Nanobody variants against a DnaJ domain-containing protein

Our target is a DnaJ domain-containing protein from Bacillota: MNDEEFRRTFGGYQGQQQGYGGYGQGSYANPLNDFKTKYKESCEVLGIPEDTNIYEVKTAYRKMAKKYHPDINKDPGATEMFQKINEAYEFLSEENINRYKQMNKN

Our starting nanobody, numbered sequentially rather than by an antibody scheme: EVQLLESGGGEVQPGGSLRLSCAASGFTISKALMSWYRQAPGKQREWVSVILPDGFALYAESVKGRFTISRDNAKNTLYLQMSSLRAEDTAVYYCAKVVFYRVGGIVKKRNYWGQGTLVTVKP

Predicted starting complex, target first:
């Protein structure tokens, strides 16, 4: 399966199933809680505090990637963990870190 | 469509250097997990190096300190600078885009391969 077939097969599923357009828990009216949940989970995956910065995120990402890269680490679950690490890194952009900080000022 | 085109292979003396290139199309390499693999005659394809989306590089122990992976995002091209080449480095070198996906909750890995470029280090 090439990359374009993969995107067509799985890309729409991932985009539609991320919940950011789906409006909230129970009533579909609470996407803000979905963001906070994803943020906290991403920090947990990388082993960093929620009051983080982009440099701390990058440092943690590189350490975790070296540990779990499936061509380096042959342990069961390494591939799954490596993908979780990549997803966490992608979510913990500087924009999302700043957004989380703004949400916590009040 | 994902396309990967390797070049830069050839014959070289022990201790010599080569730079491999991999021109990518159909995707943006700076947002992908890009790797080099190699396959010696009669052997299984083995991982050589990966460049992470943030530009950080990892290497197999057998090439660490001798090979450098890099990319030019403006040219959408991946590179492998090889130095201090040895006879055991003789192989077909493949550029790969590494993709992870889920099937029934299980994460699987798939590589999209180029055609390869032959590197021969003379004995």
């Amino acid at each position: 399966m090439n990359d374009e077939e993969f995107r067509r097969t799985f890309g729409g599923y991932q985009g539609q199933q991320q919940g950011y357009g789906g409006y909230g828990q129970g009533s579909y009216a609470n996407p803000l809680n979905d963001f906070k949940t994803k943020y906290k989970e991403s920090c947990e995956v990388l082993g960093i505090p929620e009051d983080t910065n982009i440099y701390e995120v990058k440092t943690a990402y590189r350490k975790m990637a070296k540990k779990y890269h499936p061509d380096i680490n042959k342990d069961p679950g390494a591939t799954e963990m490596f993908q979780k690490i990549n997803e966490a890194y992608e979510f913990l952009s500087e924009e999302n870190i700043n957004r989380y900080k703004q949400m916590n000022k009040n | 469509e994902v396309q990967l085109l390797e070049s830069g292979g050839g014959e070289v003396q022990p201790g010599g250097s080569l730079r491999l290139s991999c021109a990518a199309s159909g995707f943006t390499i700076s947002k992908a997990l890009m790797s080099w693999y190699r396959q010696a005659p009669g052997k299984q394809r083995e991982w050589v190096s990966v460049i992470l989306p943030d530009g950080f590089a990892l290497y197999a122990e057998s090439v660490k300190g001798r090979f450098t992976i890099s990319r030019d995002n403006a040219k959408n091209t991946l590179y492998l600078q090889m130095s201090s080449l040895r006879a055991e480095d003789t192989a077909v070198y493949y550029c790969a885009k590494v993709v992870f996906y889920r099937v029934g909750g299980i994460v699987k890995k798939r590589n999209y391969w180029g055609q390869g470029t032959l590197v021969t280090v003379k004995p």

All the structures and binding effects we discuss are computed predictions, not measurements.

1. We begin with R110H in the binder's CDR3, and predicted affinity holds about level. Arg110 has no consistent partner, whereas histidine hydrogen-bonds to the target's Asp3 and rests against Phe6. The added contacts bring no clear advantage, so the start remains the incumbent, our best design so far.

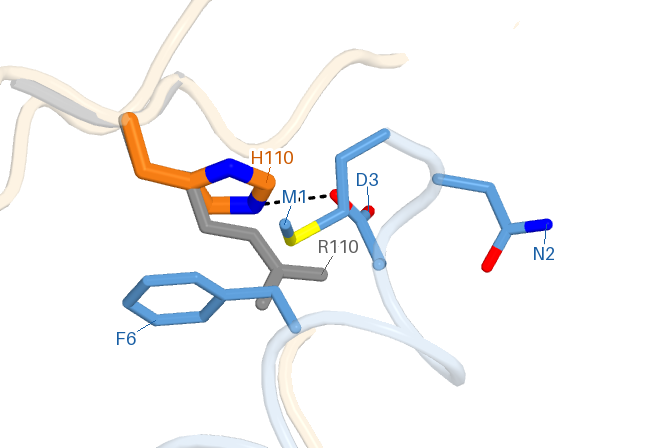
R110H near target Asp3 and Phe6, with the old side chain in gray overlaid on the new pose, the new one in orange and target residues in blue. Throughout, dashed lines are the polar contacts of just the one model drawn; the text counts only contacts that most of the models share.

2. Now take D54G and F56Y together in CDR2. The modelled interaction gets weaker. In the incumbent, Asp54 forms a salt bridge with the target's Arg62, and Phe56 lies against that same arginine. The variant cannot be placed reliably. Glycine's inability to make the bridge may matter, but we cannot separate the changes.

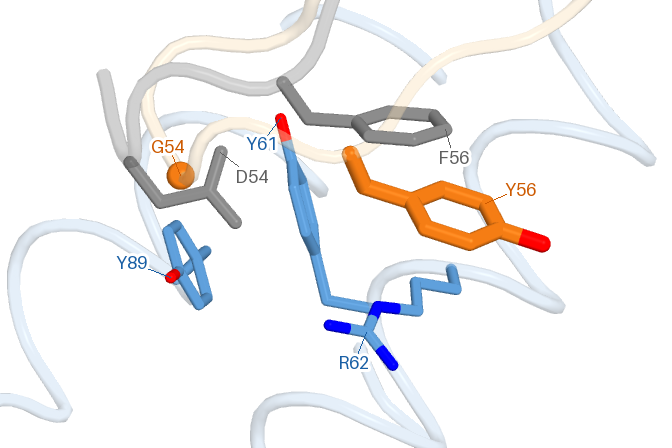
D54G and F56Y with target Tyr61, Arg62 and Tyr89.

3. With V107W in CDR3, predicted affinity is essentially unchanged. Valine touches the target's Thr79, Glu80 and Gln83; tryptophan keeps the latter two as the binder shifts. Extra bulk seems tolerated but unrewarded, and valine stays.

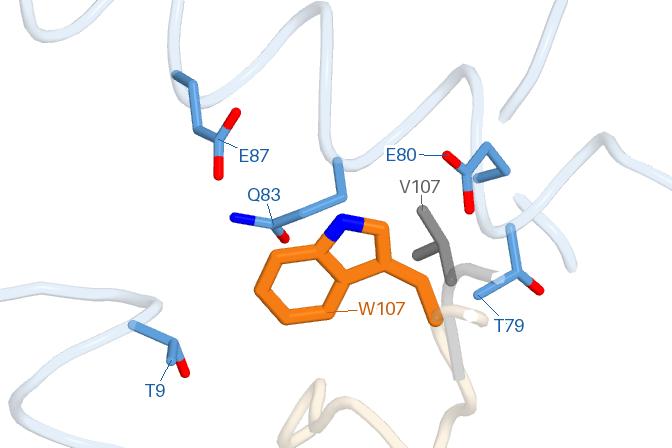
V107W with target residues including Thr79, Glu80 and Gln83.

4. Next is F56E, and predicted affinity falls. You might expect glutamate to pair with the target's Arg62, but no dependable binding geometry emerges. Perhaps the flat ring of Phe56 suits that arginine better than a charge does.

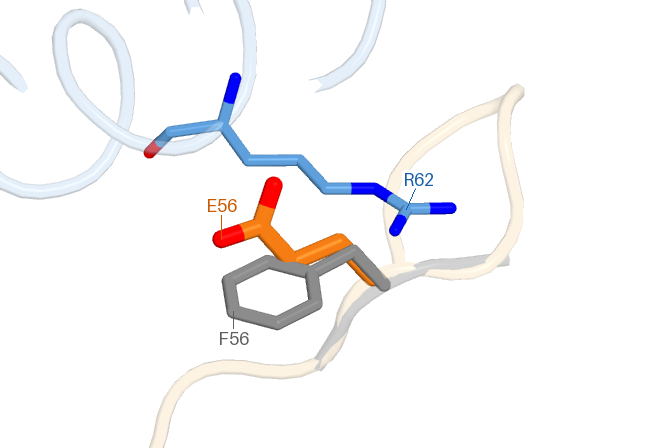
F56E beside target Arg62, overlaid on the earlier pose.

5. The change F100L in CDR3 makes the modelled interaction stronger. Leucine keeps phenylalanine's contacts with the target's Phe82 and Gln83 but gives up Thr79. The binder shifts, its Lys109 reaching target Pro70 and its Trp47 leaving target His69. A smaller hydrophobic side chain may settle better against this helix. We carry Leu100 forward.

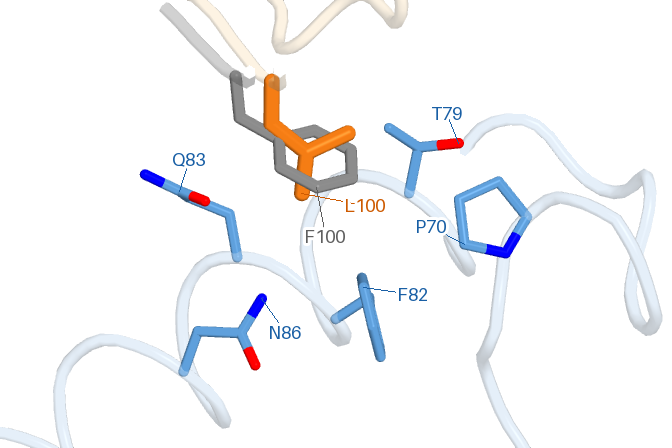
F100L with target Pro70, Thr79, Phe82, Gln83 and Asn86.

6. What about D54N? Predicted affinity falls sharply. Asparagine is close to aspartate in shape but cannot form its salt bridge to the target's Arg62, and the binder's placement becomes uncertain. This step points to the negative charge itself, and Asp54 stays.

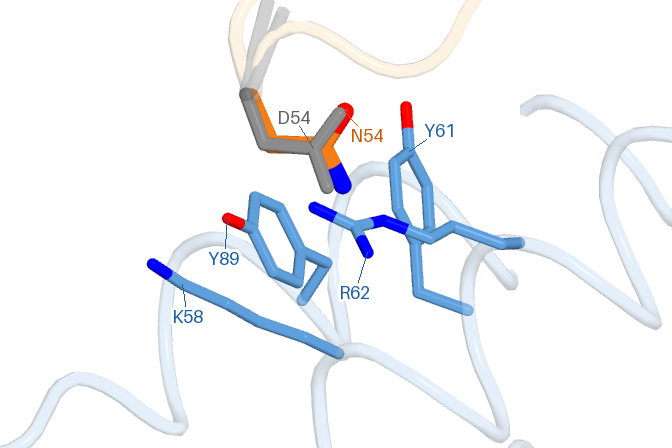
D54N on the earlier pose, with target Lys58, Tyr61, Arg62 and Tyr89.

7. With V107D, the modelled interaction gets weaker. In a shifted pose, aspartate still meets the target's Thr79 and Glu80 but loses Gln83, and the binder's Arg102 loses a salt bridge to target Glu87. Since tryptophan is tolerated here, repulsion from Glu80 is a plausible cause.

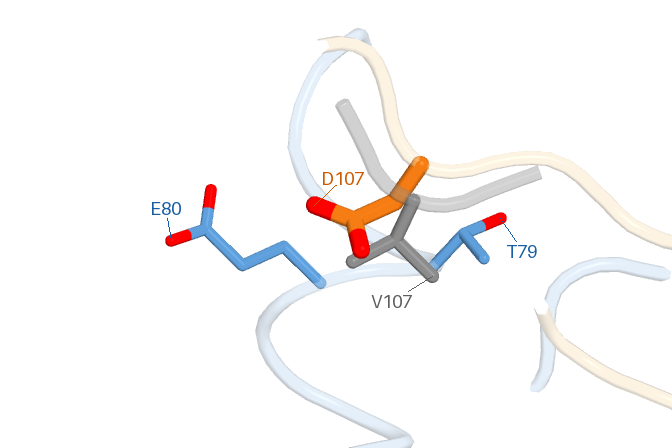
V107D near target Thr79 and Glu80, with the old binder overlaid on the new pose.

8. This step combines L33S in CDR1 with D54W, and predicted affinity falls. Position 33 trades hydrophobic contact with the target's Phe82 for a hydrogen bond to His69. As the binder moves, its Trp54 lies against target Tyr61 and Tyr89, with no bridge to Arg62. Either loss could be responsible.

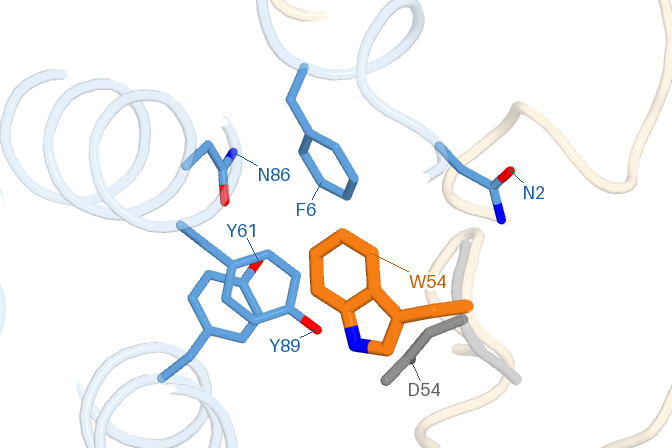
D54W near target Tyr61, Asn86 and Tyr89, with the old binder superimposed on the new pose.

9. Pair S35K in CDR1 with L58E in CDR2, and the modelled interaction gets much weaker. In the incumbent, Ser35 only grazes the target's Asp71, while Leu58 leans on target Lys66. Both new charges look complementary, yet the variant finds no trustworthy placement, so we cannot tell which change hurts.

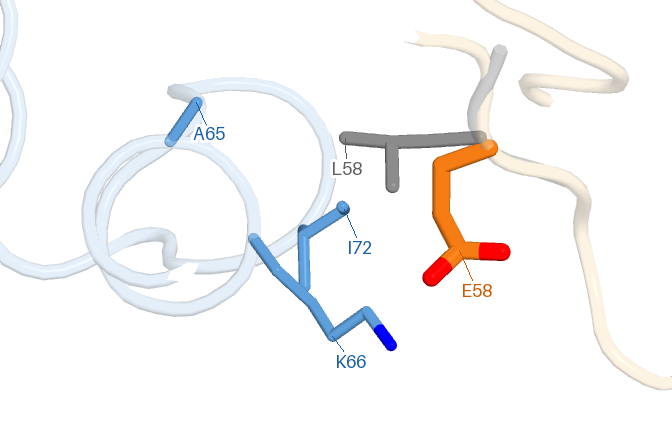
L58E on the earlier pose, with target Ala65, Lys66 and Ile72.

10. With P53L in CDR2, predicted affinity rises sharply. Proline hardly reaches the target's Tyr61. Leucine nestles against Tyr61, Asn86, Tyr89 and Glu90, and its backbone hydrogen-bonds to Tyr61. The binder's Asp54 also gains close contact with target Arg62. Leucine probably fills unused space, and releasing proline's backbone constraint may help. This becomes the incumbent.

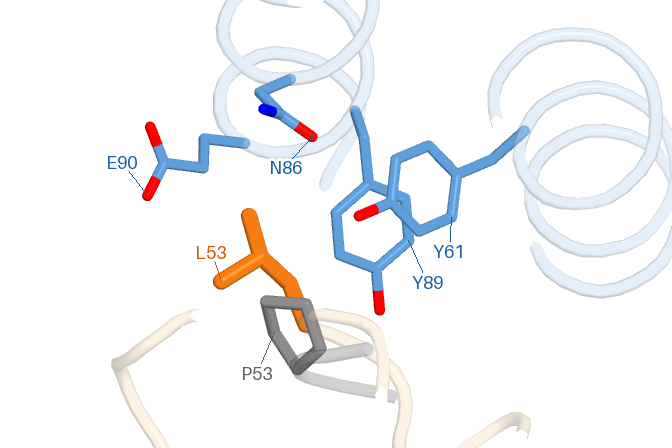
P53L among target Tyr61, Asn86, Tyr89 and Glu90, with the old binder overlaid on the new pose.

11. The change R110M leaves the modelled interaction about as strong. In this incumbent, Arg110 hydrogen-bonds to the backbone of the target's Met1; methionine makes no lasting contact. That bond apparently contributes little, and the incumbent stands.

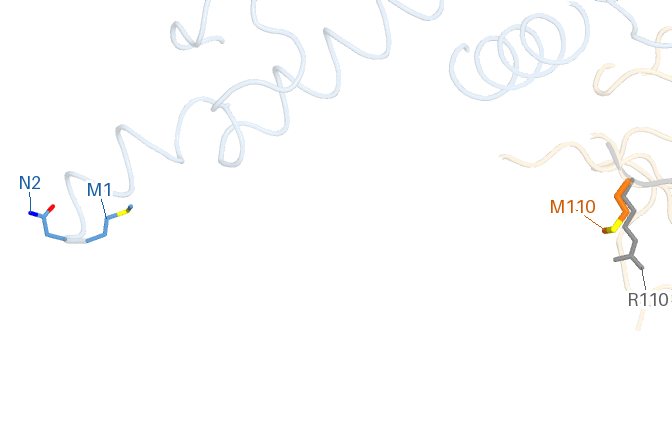
R110M with target Met1 and Asn2.

12. Now L33Y, on its own: predicted affinity falls steeply. Tyrosine touches and hydrogen-bonds to the target's Asn86, but leucine's contact with Phe82 disappears, as does the bridge from binder Arg102 to target Glu87. A polar contact seems a poor substitute for leucine's hydrophobic fit.

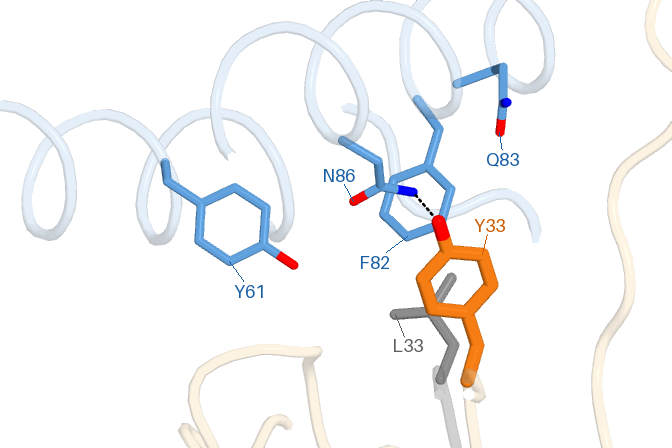
L33Y with target Tyr61, Phe82, Gln83 and Asn86.

13. With F56D, the modelled interaction gets weaker. Aspartate does form a salt bridge with the target's Arg62, but the binder's Asp54 loses its close packing against that arginine. As with glutamate, an acid here seems worth less than the ring it replaces.

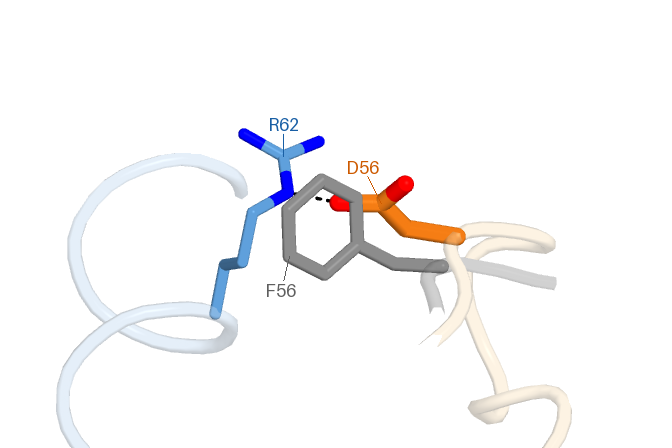
F56D beside target Arg62.

14. Take L58F with G105S in CDR3, and predicted affinity falls. Phe58 keeps the contact with the target's Lys66 and adds Ile72, while position 105 only brushes target Glu80, before and after. Binder Arg102 loses its bridge to target Glu87, but the contacts give no clear explanation.

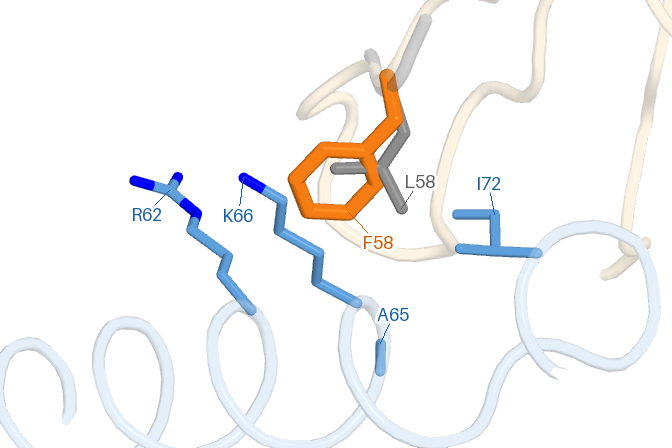
L58F with target Arg62, Ala65, Lys66 and Ile72.

15. Here F56Y comes with V98E in CDR3, and the modelled interaction gets stronger. Tyrosine keeps a ring against the target's Arg62. Where Val98 has no regular partner, glutamate hydrogen-bonds to target His69, despite the like charge of nearby Asp71. The binder shifts and its Arg102 loses target Glu87 here too, so that bridge seems dispensable. The new hydrogen bond may help, though neither change is tested alone. Both enter the incumbent.

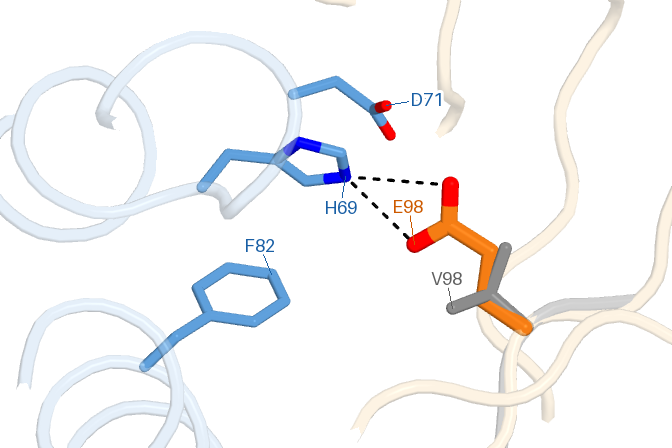
V98E with target His69, Asp71 and Phe82.

16. Combine Y56P with L100V, and predicted affinity falls a long way. Proline still touches the target's Arg62, but Asp54 packs less against it, while gaining a hydrogen bond to target Tyr89. Valine keeps target Gln83 and loses Phe82. Binder Arg102 also loses its bridge to target Glu80, and binder Val107 leaves Gln83. The missing ring, the shorter side chain or both could be to blame.

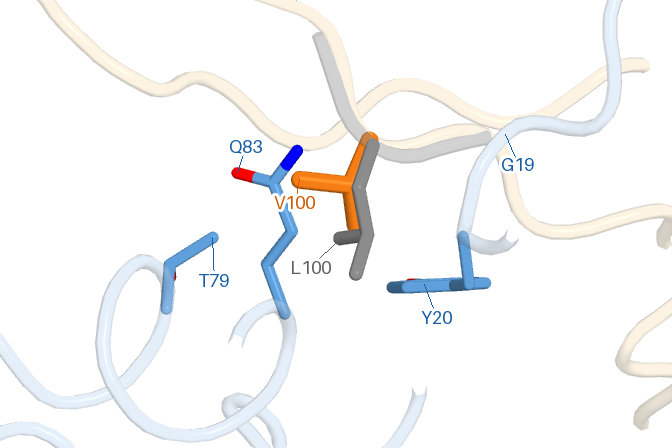
L100V near target Thr79 and Gln83, with the old binder overlaid on the new pose.

Our best design is therefore the one from step 15, carrying P53L, F56Y, V98E and F100L, with predicted affinity far above the start: EVQLLESGGGEVQPGGSLRLSCAASGFTISKALMSWYRQAPGKQREWVSVILLDGYALYAESVKGRFTISRDNAKNTLYLQMSSLRAEDTAVYYCAKEVLYRVGGIVKKRNYWGQGTLVTVKP

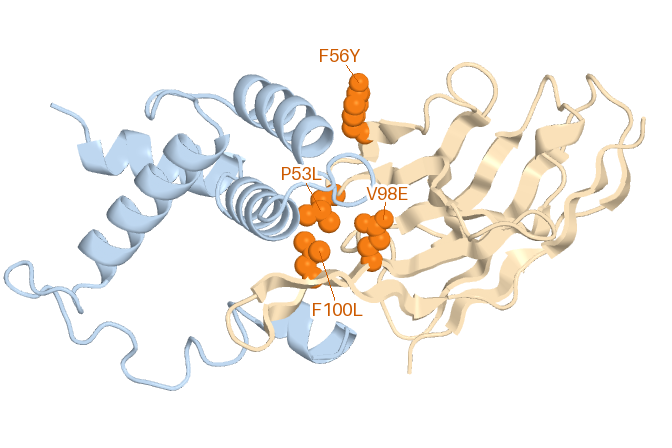
The whole final complex, with the target pale blue, the binder pale orange and side chains that differ from the start as orange spheres.

So what does this target want? In CDR2, the predictions favor leucine at 53 against the target's Tyr61 and Tyr89, with aspartate at 54 and an aromatic ring at 56 sharing target Arg62. They favor leucines at 33 and 100 against target Phe82 and, at least alongside Tyr56, glutamate at 98 reaching target His69. The binder also retains Leu58 against target Lys66, and salt bridges from its Arg102 and Lys109 to target Glu80 and Asp71, though none of these is tested alone. Position 110 looks tolerant.

The predictions disfavor removing the charge at 54, putting an acid at 56 or 107, and placing tyrosine at 33. An added hydrogen bond or salt bridge may not repay the loss of a well-fitting hydrophobic side chain.